# Reading a Nanobody Interface on a Bacterial β-Strand Surface

## The target's phenylalanine and its surroundings

One phenylalanine stands out on this target surface: an exposed aromatic ring on a strand, with nonpolar residues nearby and acidic ones not far away. The target is a carboxypeptidase regulatory-like domain-containing protein from Methylobacteriaceae, and the binder is a nanobody. Every structure and every binding effect below is computed, none measured.

Target sequence: MSNLNAGKIALAVAAAATMFASLNAPAKAQNLPLVGVWTESVHDAQGKPFAVIVDEFRADGMIHVRMMVTNGITDYVGRYEVASASTITVRFDDYGPKQNCVAVCLPIPPVVPMGVVQTMNVQFPNDYTMVINGEEFHRQM

Starting nanobody: QVQLVESGGALVQPGGSLRLSCAASGFIPNFYLARWYRQAPGKEREWVAGMEYEDDSTSYEDSVKGRFTISRDDARNTVYLQMNSLKPEDTAVYYCNVFNWRSYWGQGTQVTVSS

In silico complex, binder last:
């Protein structure tokens, strides 16, 4: 639709419409069954529990990872996006706690980088199992 | 992403020694655990040795205790398996594994013990 003969107005309308359609286009094609809470129990060689990792993928694109290891619990929050039928991207934006204070305060560095986009392979062998980079998680009910 | 490459696998006579290396490259996060596995032809992959990064405590499968030692060099981002007094039954592809919030696997290195 062009209201005027001015090429400037026609280009602005077409550019705005194209950009608006691109900006408002829904995500396409890859609906992975990620949304929910997933748990991995990590055991040492003697079968003793070592860690429990809980991944929450929210429908709004947030991810929350809780790592429960022998020396404490840490939480990581960030964003994820579906990149293809078998890949996602994750960027963690914050984590806590950042220090442990008993007699003195000692820093707790993150185990994963903050603010870095990470690409991960994902597979869903069934409705209750997710495999990320070869690591098997089970859907928490 | 972190990538793991095992090396050091070779053909060796019984009683010999090898040191396997597992070098981490790329974007290297902090790890909680390092482990070695092996898989002989026609058998399932079995755990061999493990080490916790926090306190360097180690554990070993019974058949390798006293012969194998897991260790690390953080400056080189490398995990080692020193293998002494090798026996024909140690013949396998050896895989390293490291863990933090995800598990990472190498592609394996072949160890063959025969006369």

Residues are numbered sequentially along each chain. The ring is the target's Phe50. In the starting model, three binder residues meet it: Tyr32 and Leu33 from CDR1, and Glu52 from CDR2. CDR3 covers the neighboring ground, with Phe99 against the target's Val42 and Ile53, Trp101 in a nonpolar patch around Val65, Met67 and Phe92, and Ser103 hydrogen-bonded to Glu135. Each round edits the current lead, the best design so far.

## CDR1 and the nonpolar patch

Round one pairs N30F with W101Q. The binder's Asn30 hydrogen-bonds to the backbone of the target's Pro110 and, through its own backbone, to Val111. Trp101 fills the patch formed by Val65, Met67, Phe92, Val112 and Met120. For this variant, predicted affinity falls far below the starting design's, so the start remains the lead. The model gives no reliable placement for either new side chain. A likely factor is that glutamine, polar and not aromatic, suits a nonpolar patch poorly, though N30F may share the blame.

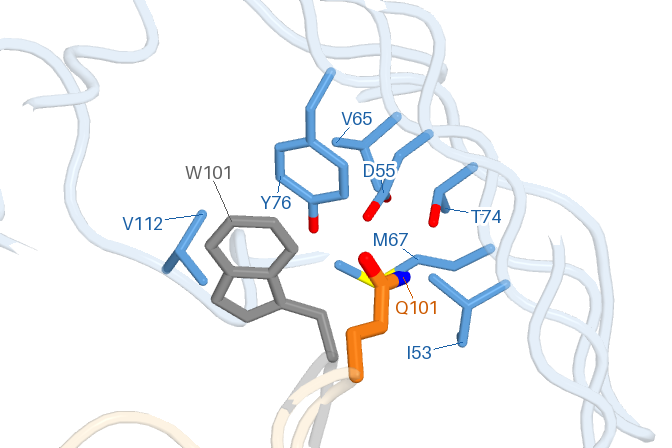
W101Q in the earlier design's pose, with the old side chain gray, the new one orange and target residues including Val65, Met67 and Val112 in blue. Throughout, dashed lines are the polar contacts of just the one model drawn; the text goes by what most predictions agree on, which may be fewer bonds.

Round two pairs N30Q with L33Y. Asn30 has the contacts just described, and the binder's Leu33 rests against Phe50. In this variant, predicted recognition of the target is poorer, and the lead stands. Neither new residue can be placed with confidence, so no contacts explain the result. Glutamine keeps asparagine's amide but is longer, which may disturb a position that relies on close hydrogen bonds.

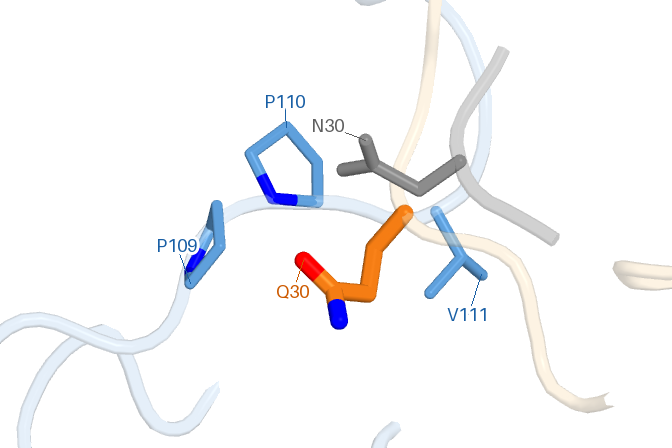
N30Q near the target's Pro109, Pro110 and Val111.

Round three pairs L33K with R102M. Leu33 again starts against Phe50, while Arg102 in CDR3 only grazes the target's Met120 and Ile132. The combination is likely a setback, by prediction, and neither edit is kept. The new contacts are again unresolved. Lysine puts a charge where a nonpolar side chain met an aromatic ring, a plausible cost, but the round cannot separate it from the loss of arginine.

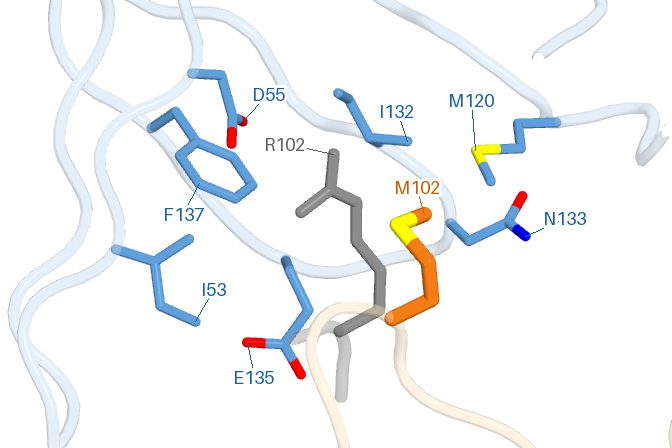
R102M near the target's Asp55, Met120, Ile132 and Glu135.

## CDR3 and the acidic edge

Round four pairs I28T with S103T. Ile28 in CDR1 has no steady contact with the target; Ser103 hydrogen-bonds to Glu135 and rests against it. The modeled complex suggests that the pair tightens binding by a large margin, and both edits carry forward. Thr28 still has no steady contact. Thr103 stays against Glu135, but its hydrogen bond now runs from its own backbone to Asn133, and Phe99 also reaches Ala51. Threonine's extra methyl may add a little useful bulk, yet these modest changes do not fully explain so large a gain.

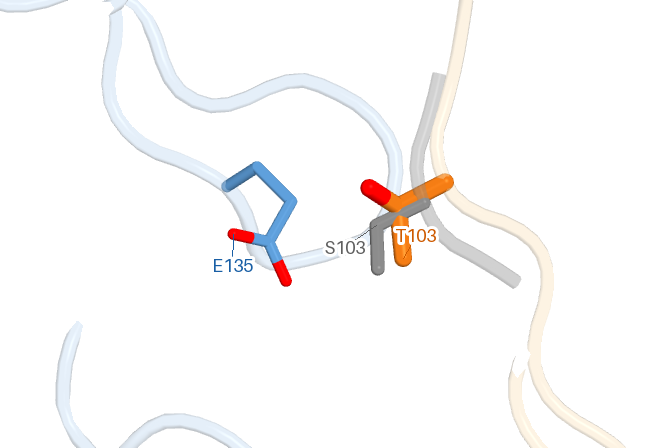
S103T beside the target's Glu135.

Round five pairs Y32S with R102K. In the current lead, Tyr32 lies against Phe50, Met67, Val69 and Val111, and Arg102 forms a salt bridge with the target's Asp55 while touching Met120 and Ile132. The predicted effect on affinity is strongly detrimental, and the lead is unchanged. Neither replacement has a trustworthy position in the model. Serine is too small to replace tyrosine's broad aromatic surface, which probably matters here; lysine keeps the positive charge, but its own effect stays hidden.

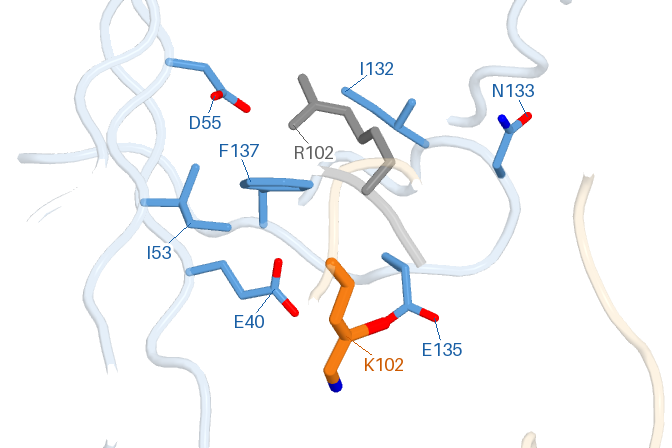
R102K near the target's Asp55, Ile132, Asn133 and Glu135.

Round six pairs N30Y with R102Q. Asn30 now makes only slight contact with Pro109 and Val111, while Arg102 keeps its salt bridge to Asp55. The binder bearing both edits is predicted to stick to the target worse than the current lead, so neither is adopted. Tyr30 does settle against Pro109 and Val111, but Gln102 makes only faint contact with Ile132, Asn133 and Glu135. Trp101 picks up a hydrogen bond to Asp55, while Thr103 loses its bond to Asn133. Neutral glutamine cannot replace the salt bridge, a likely part of the cost.

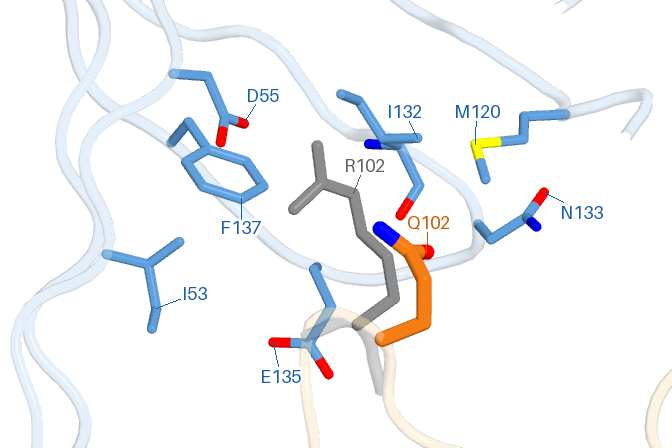
R102Q near the target's Asp55, Met120, Ile132 and Glu135.

## CDR2 and the Asp44 edge

Round seven pairs E52N with S57Y. Glu52 touches Phe50 but sits close to the target's Asp44, which carries the same negative charge; Ser57 has no steady contact. For this variant, predicted affinity rises, and both edits join the lead. Asn52 now lies against Asp44, and its side chain hydrogen-bonds to the backbone of Ala45. Tyr57 covers Ala45 and Gln46, and Ser59 gains a side-chain hydrogen bond to Ala45's backbone. Leu33 shifts from Phe50 to Asp44. Removing the like-charge clash probably helps, though Tyr57's new surface may help too.

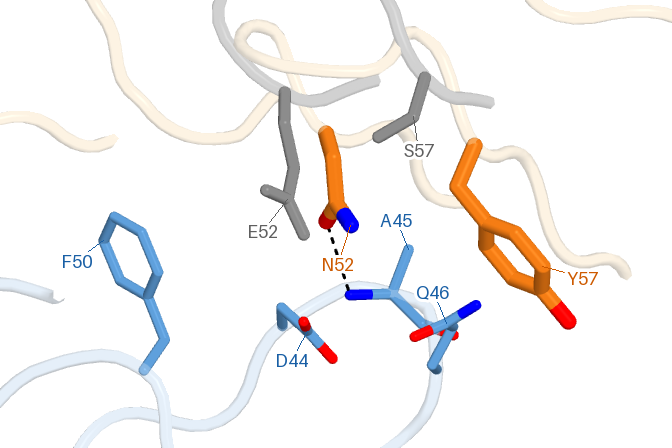
E52N and S57Y near the target's Asp44, Ala45, Gln46 and Phe50.

## The CDR1 and CDR3 loops at Val111

Round eight pairs P29G with N100Q. Pro29 rests on the target's Val111; Asn100 also rests there and hydrogen-bonds to its backbone through its side chain. In this variant, predicted recognition of the target is better, and both edits are carried forward. Gly29 makes no steady contact, and Gln100 keeps the packing but not the hydrogen bond. Trp101 gains Pro113, while Phe27 loses Val112 and Pro113. On balance, the contacts do not explain the improvement.

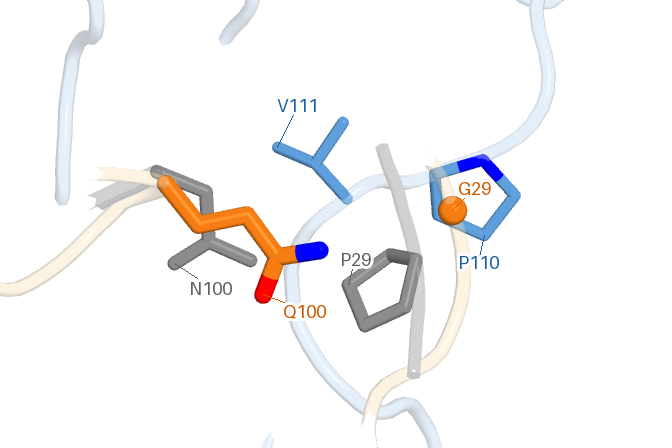
P29G and N100Q near the target's Pro110 and Val111.

## Phe99 and its neighbors

Round nine pairs S59Y with F99L. Ser59's side chain hydrogen-bonds to Ala45's backbone, and Phe99 lies across Val42, Phe50, Ala51 and Ile53. The pair is likely a severe setback, by prediction, and the lead holds. Tyr59 packs against Ala45 without the hydrogen bond, Leu99 keeps only Phe50, and Asn52 loses its contacts with Asp44 and Ala45. Leucine is smaller than phenylalanine and not aromatic, so it may cover this surface less well.

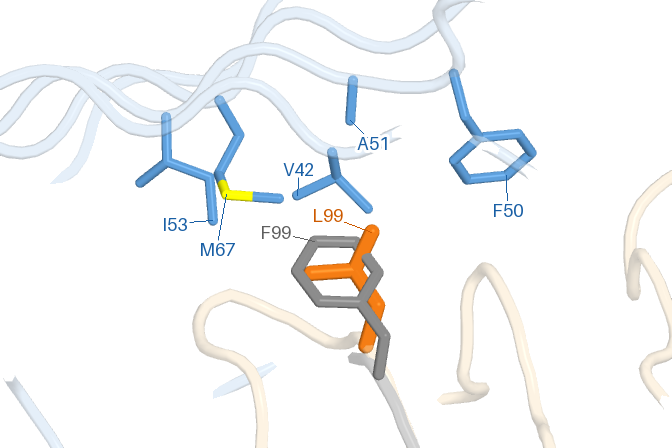
F99L near the target's Val42, Phe50, Ala51 and Ile53.

Round ten pairs Y57R with F99L. Tyr57 covers Ala45 and Gln46, and Phe99 has the same four neighbors as before. The modeled complex suggests that these edits loosen binding greatly, so they are dropped. Arg57 only skims Phe50 and Thr70, while Leu99 sits against Ile53 and Met67. Asn52 again loses Asp44 and Ala45. The result fits the idea that leucine is too small here, but losing tyrosine's surface at 57 could also contribute.

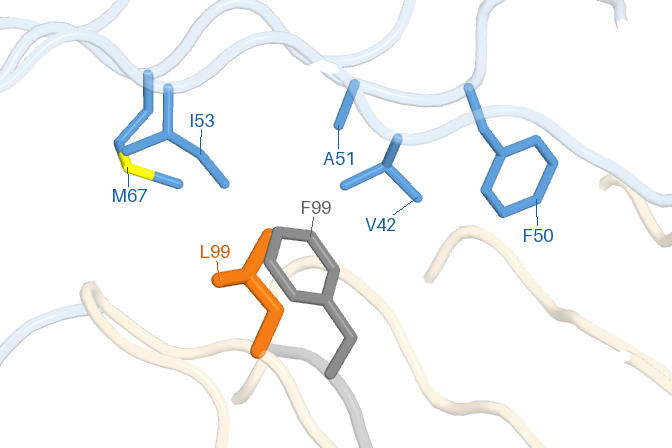
F99L near the target's Val42, Phe50, Ile53 and Met67.

## Back to CDR1, CDR2 and the salt bridge

Round eleven pairs L33F with N52F. Leu33 lies against Asp44, as does Asn52, which also hydrogen-bonds to Ala45's backbone. The predicted effect on affinity is strongly detrimental, and the lead is unchanged. Phe33 turns to Phe50, and Phe52 touches both Asp44 and Phe50. Tyr57 loses Ala45, and Ser59 loses its hydrogen bond there. Phenylalanine's side chain cannot form the hydrogen bond that Asn52 made, a probable cost despite the added aromatic contact.

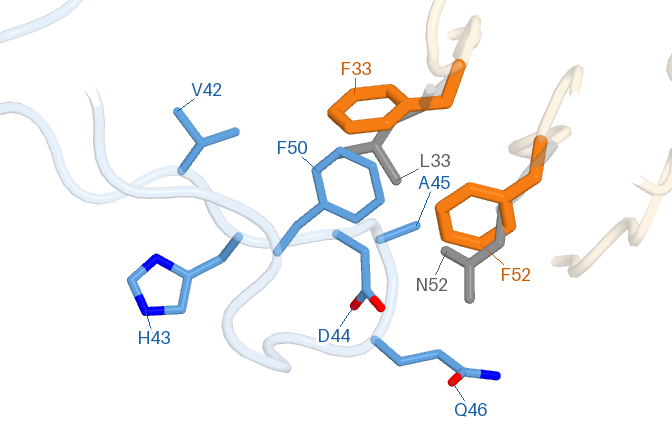
L33F and N52F near the target's Asp44, Ala45 and Phe50.

Round twelve pairs S59N with R102H. Ser59 bonds to Ala45's backbone, and Arg102 pairs with Asp55 while touching Ile132. The binder bearing both edits is predicted to stick to the target much worse than the current lead, and neither is kept. Asn59 retains the hydrogen bond and adds packing on Ala45. His102 moves to Met120 and Asn133, losing the salt bridge. Arg35 forms a new one with Glu135, but Trp101 loses Val111 and Pro113. The loss of the Asp55 pairing is a reasonable suspect, not a proven one.

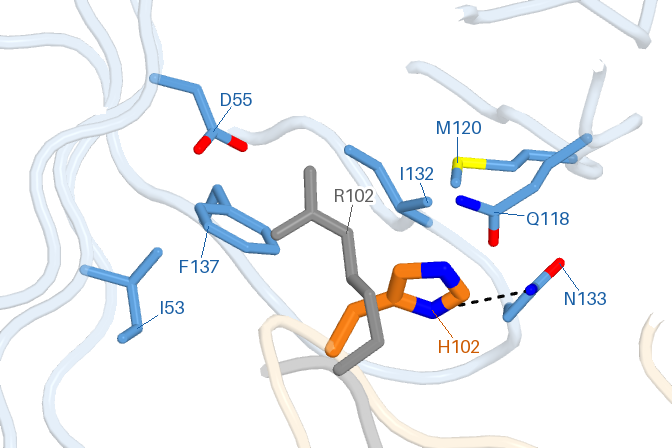
R102H near the target's Asp55, Met120, Ile132 and Asn133.

Round thirteen pairs G50L with F99I. The binder's Gly50 merely brushes Ala45, and Phe99 spans its usual four neighbors. Predicted affinity falls sharply relative to the lead, which stays in place. The whole pose shifts: Leu50 meets Asp44, Ile99 has only weak contact with Val42, Ile53 and Met67, and Tyr32 leaves Phe50. Isoleucine, like leucine, lacks the size and aromatic face of phenylalanine, which may matter, although added bulk at 50 could also move the pose.

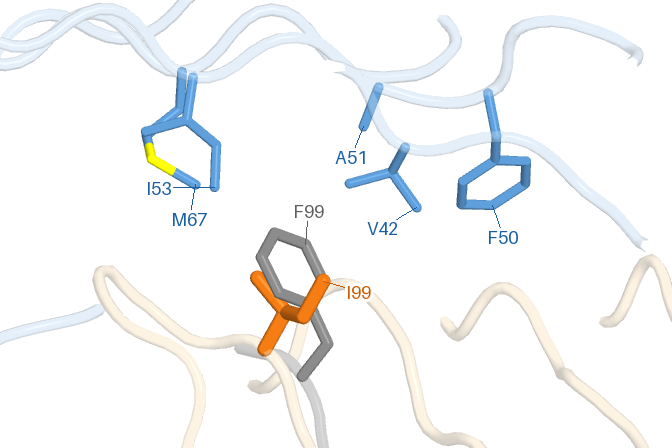
F99I near the target's Val42, Phe50, Ala51 and Ile53.

Round fourteen pairs T28R with L33Y. Thr28 lightly meets Pro110, Val111 and Pro113, and Leu33 lies against Asp44. In this variant, predicted recognition is much poorer, so the lead keeps both original residues. The model cannot place either new side chain reliably, and the contacts therefore offer no explanation. Both replacements are bulkier, which may be hard to accommodate.

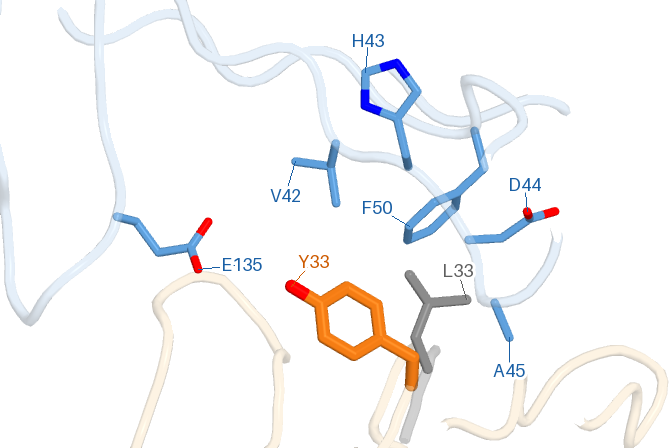
L33Y near the target's Asp44, Ala45 and Phe50.

Round fifteen pairs R35Y with N52D. Arg35 has slight contact with Val42 and His43, and Asn52 holds Asp44 and Ala45's backbone. The pair is likely a severe setback, by prediction, and neither edit is taken up. No dependable contacts emerge for the new residues. Aspartate would return a negative charge near Asp44, a likely problem, though R35Y may add to it.

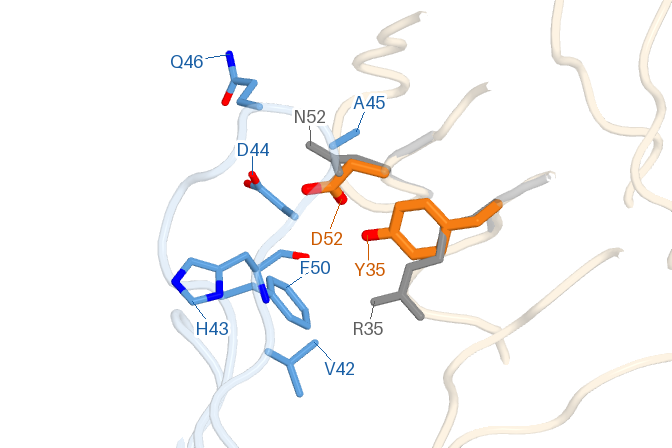
R35Y and N52D in the earlier design's pose, near the target's Val42, His43, Asp44 and Ala45.

The overall best is therefore the design from round eight, carrying I28T, S103T, E52N, S57Y, P29G and N100Q. It is predicted to bind far better than the start.

Final nanobody: QVQLVESGGALVQPGGSLRLSCAASGFTGNFYLARWYRQAPGKEREWVAGMNYEDDYTSYEDSVKGRFTISRDDARNTVYLQMNSLKPEDTAVYYCNVFQWRTYWGQGTQVTVSS

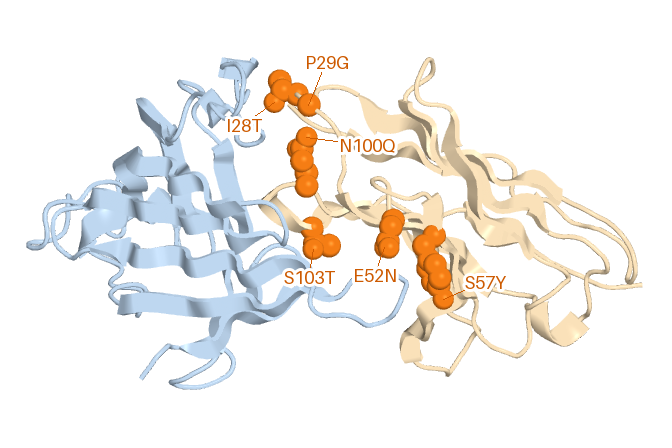
The whole final complex, target pale blue and binder pale orange, with side chains that differ from the start as orange spheres.

## What this target wants from a binder

Every round changes two residues, so these lessons are leanings, not isolated effects. The predictions favor a large aromatic side chain at 99, where Phe99 spans Val42, Phe50, Ala51 and Ile53; each leucine or isoleucine variant ranks far worse. They also favor keeping Trp101 in the nonpolar patch and Tyr32 against Phe50, rather than small or polar substitutes.

Beside Asp55, they favor arginine at 102: methionine, lysine, glutamine and histidine all appear in losing pairs, so positive charge alone may not be enough. Near Asp44, they favor a neutral, hydrogen-bonding asparagine at 52, with acidic residues best avoided and phenylalanine no help. Tyrosine at 57 and serine at 59 complete the contacts around Ala45. Leucine at 33 and asparagine at 30 outlast every replacement tried.

Threonine at 103 and glutamine at 100 belong to improving pairs, but their individual shares remain unknown. For a next design, the predictions favor preserving the aromatic and charged anchors and avoiding new negative charge near Asp44.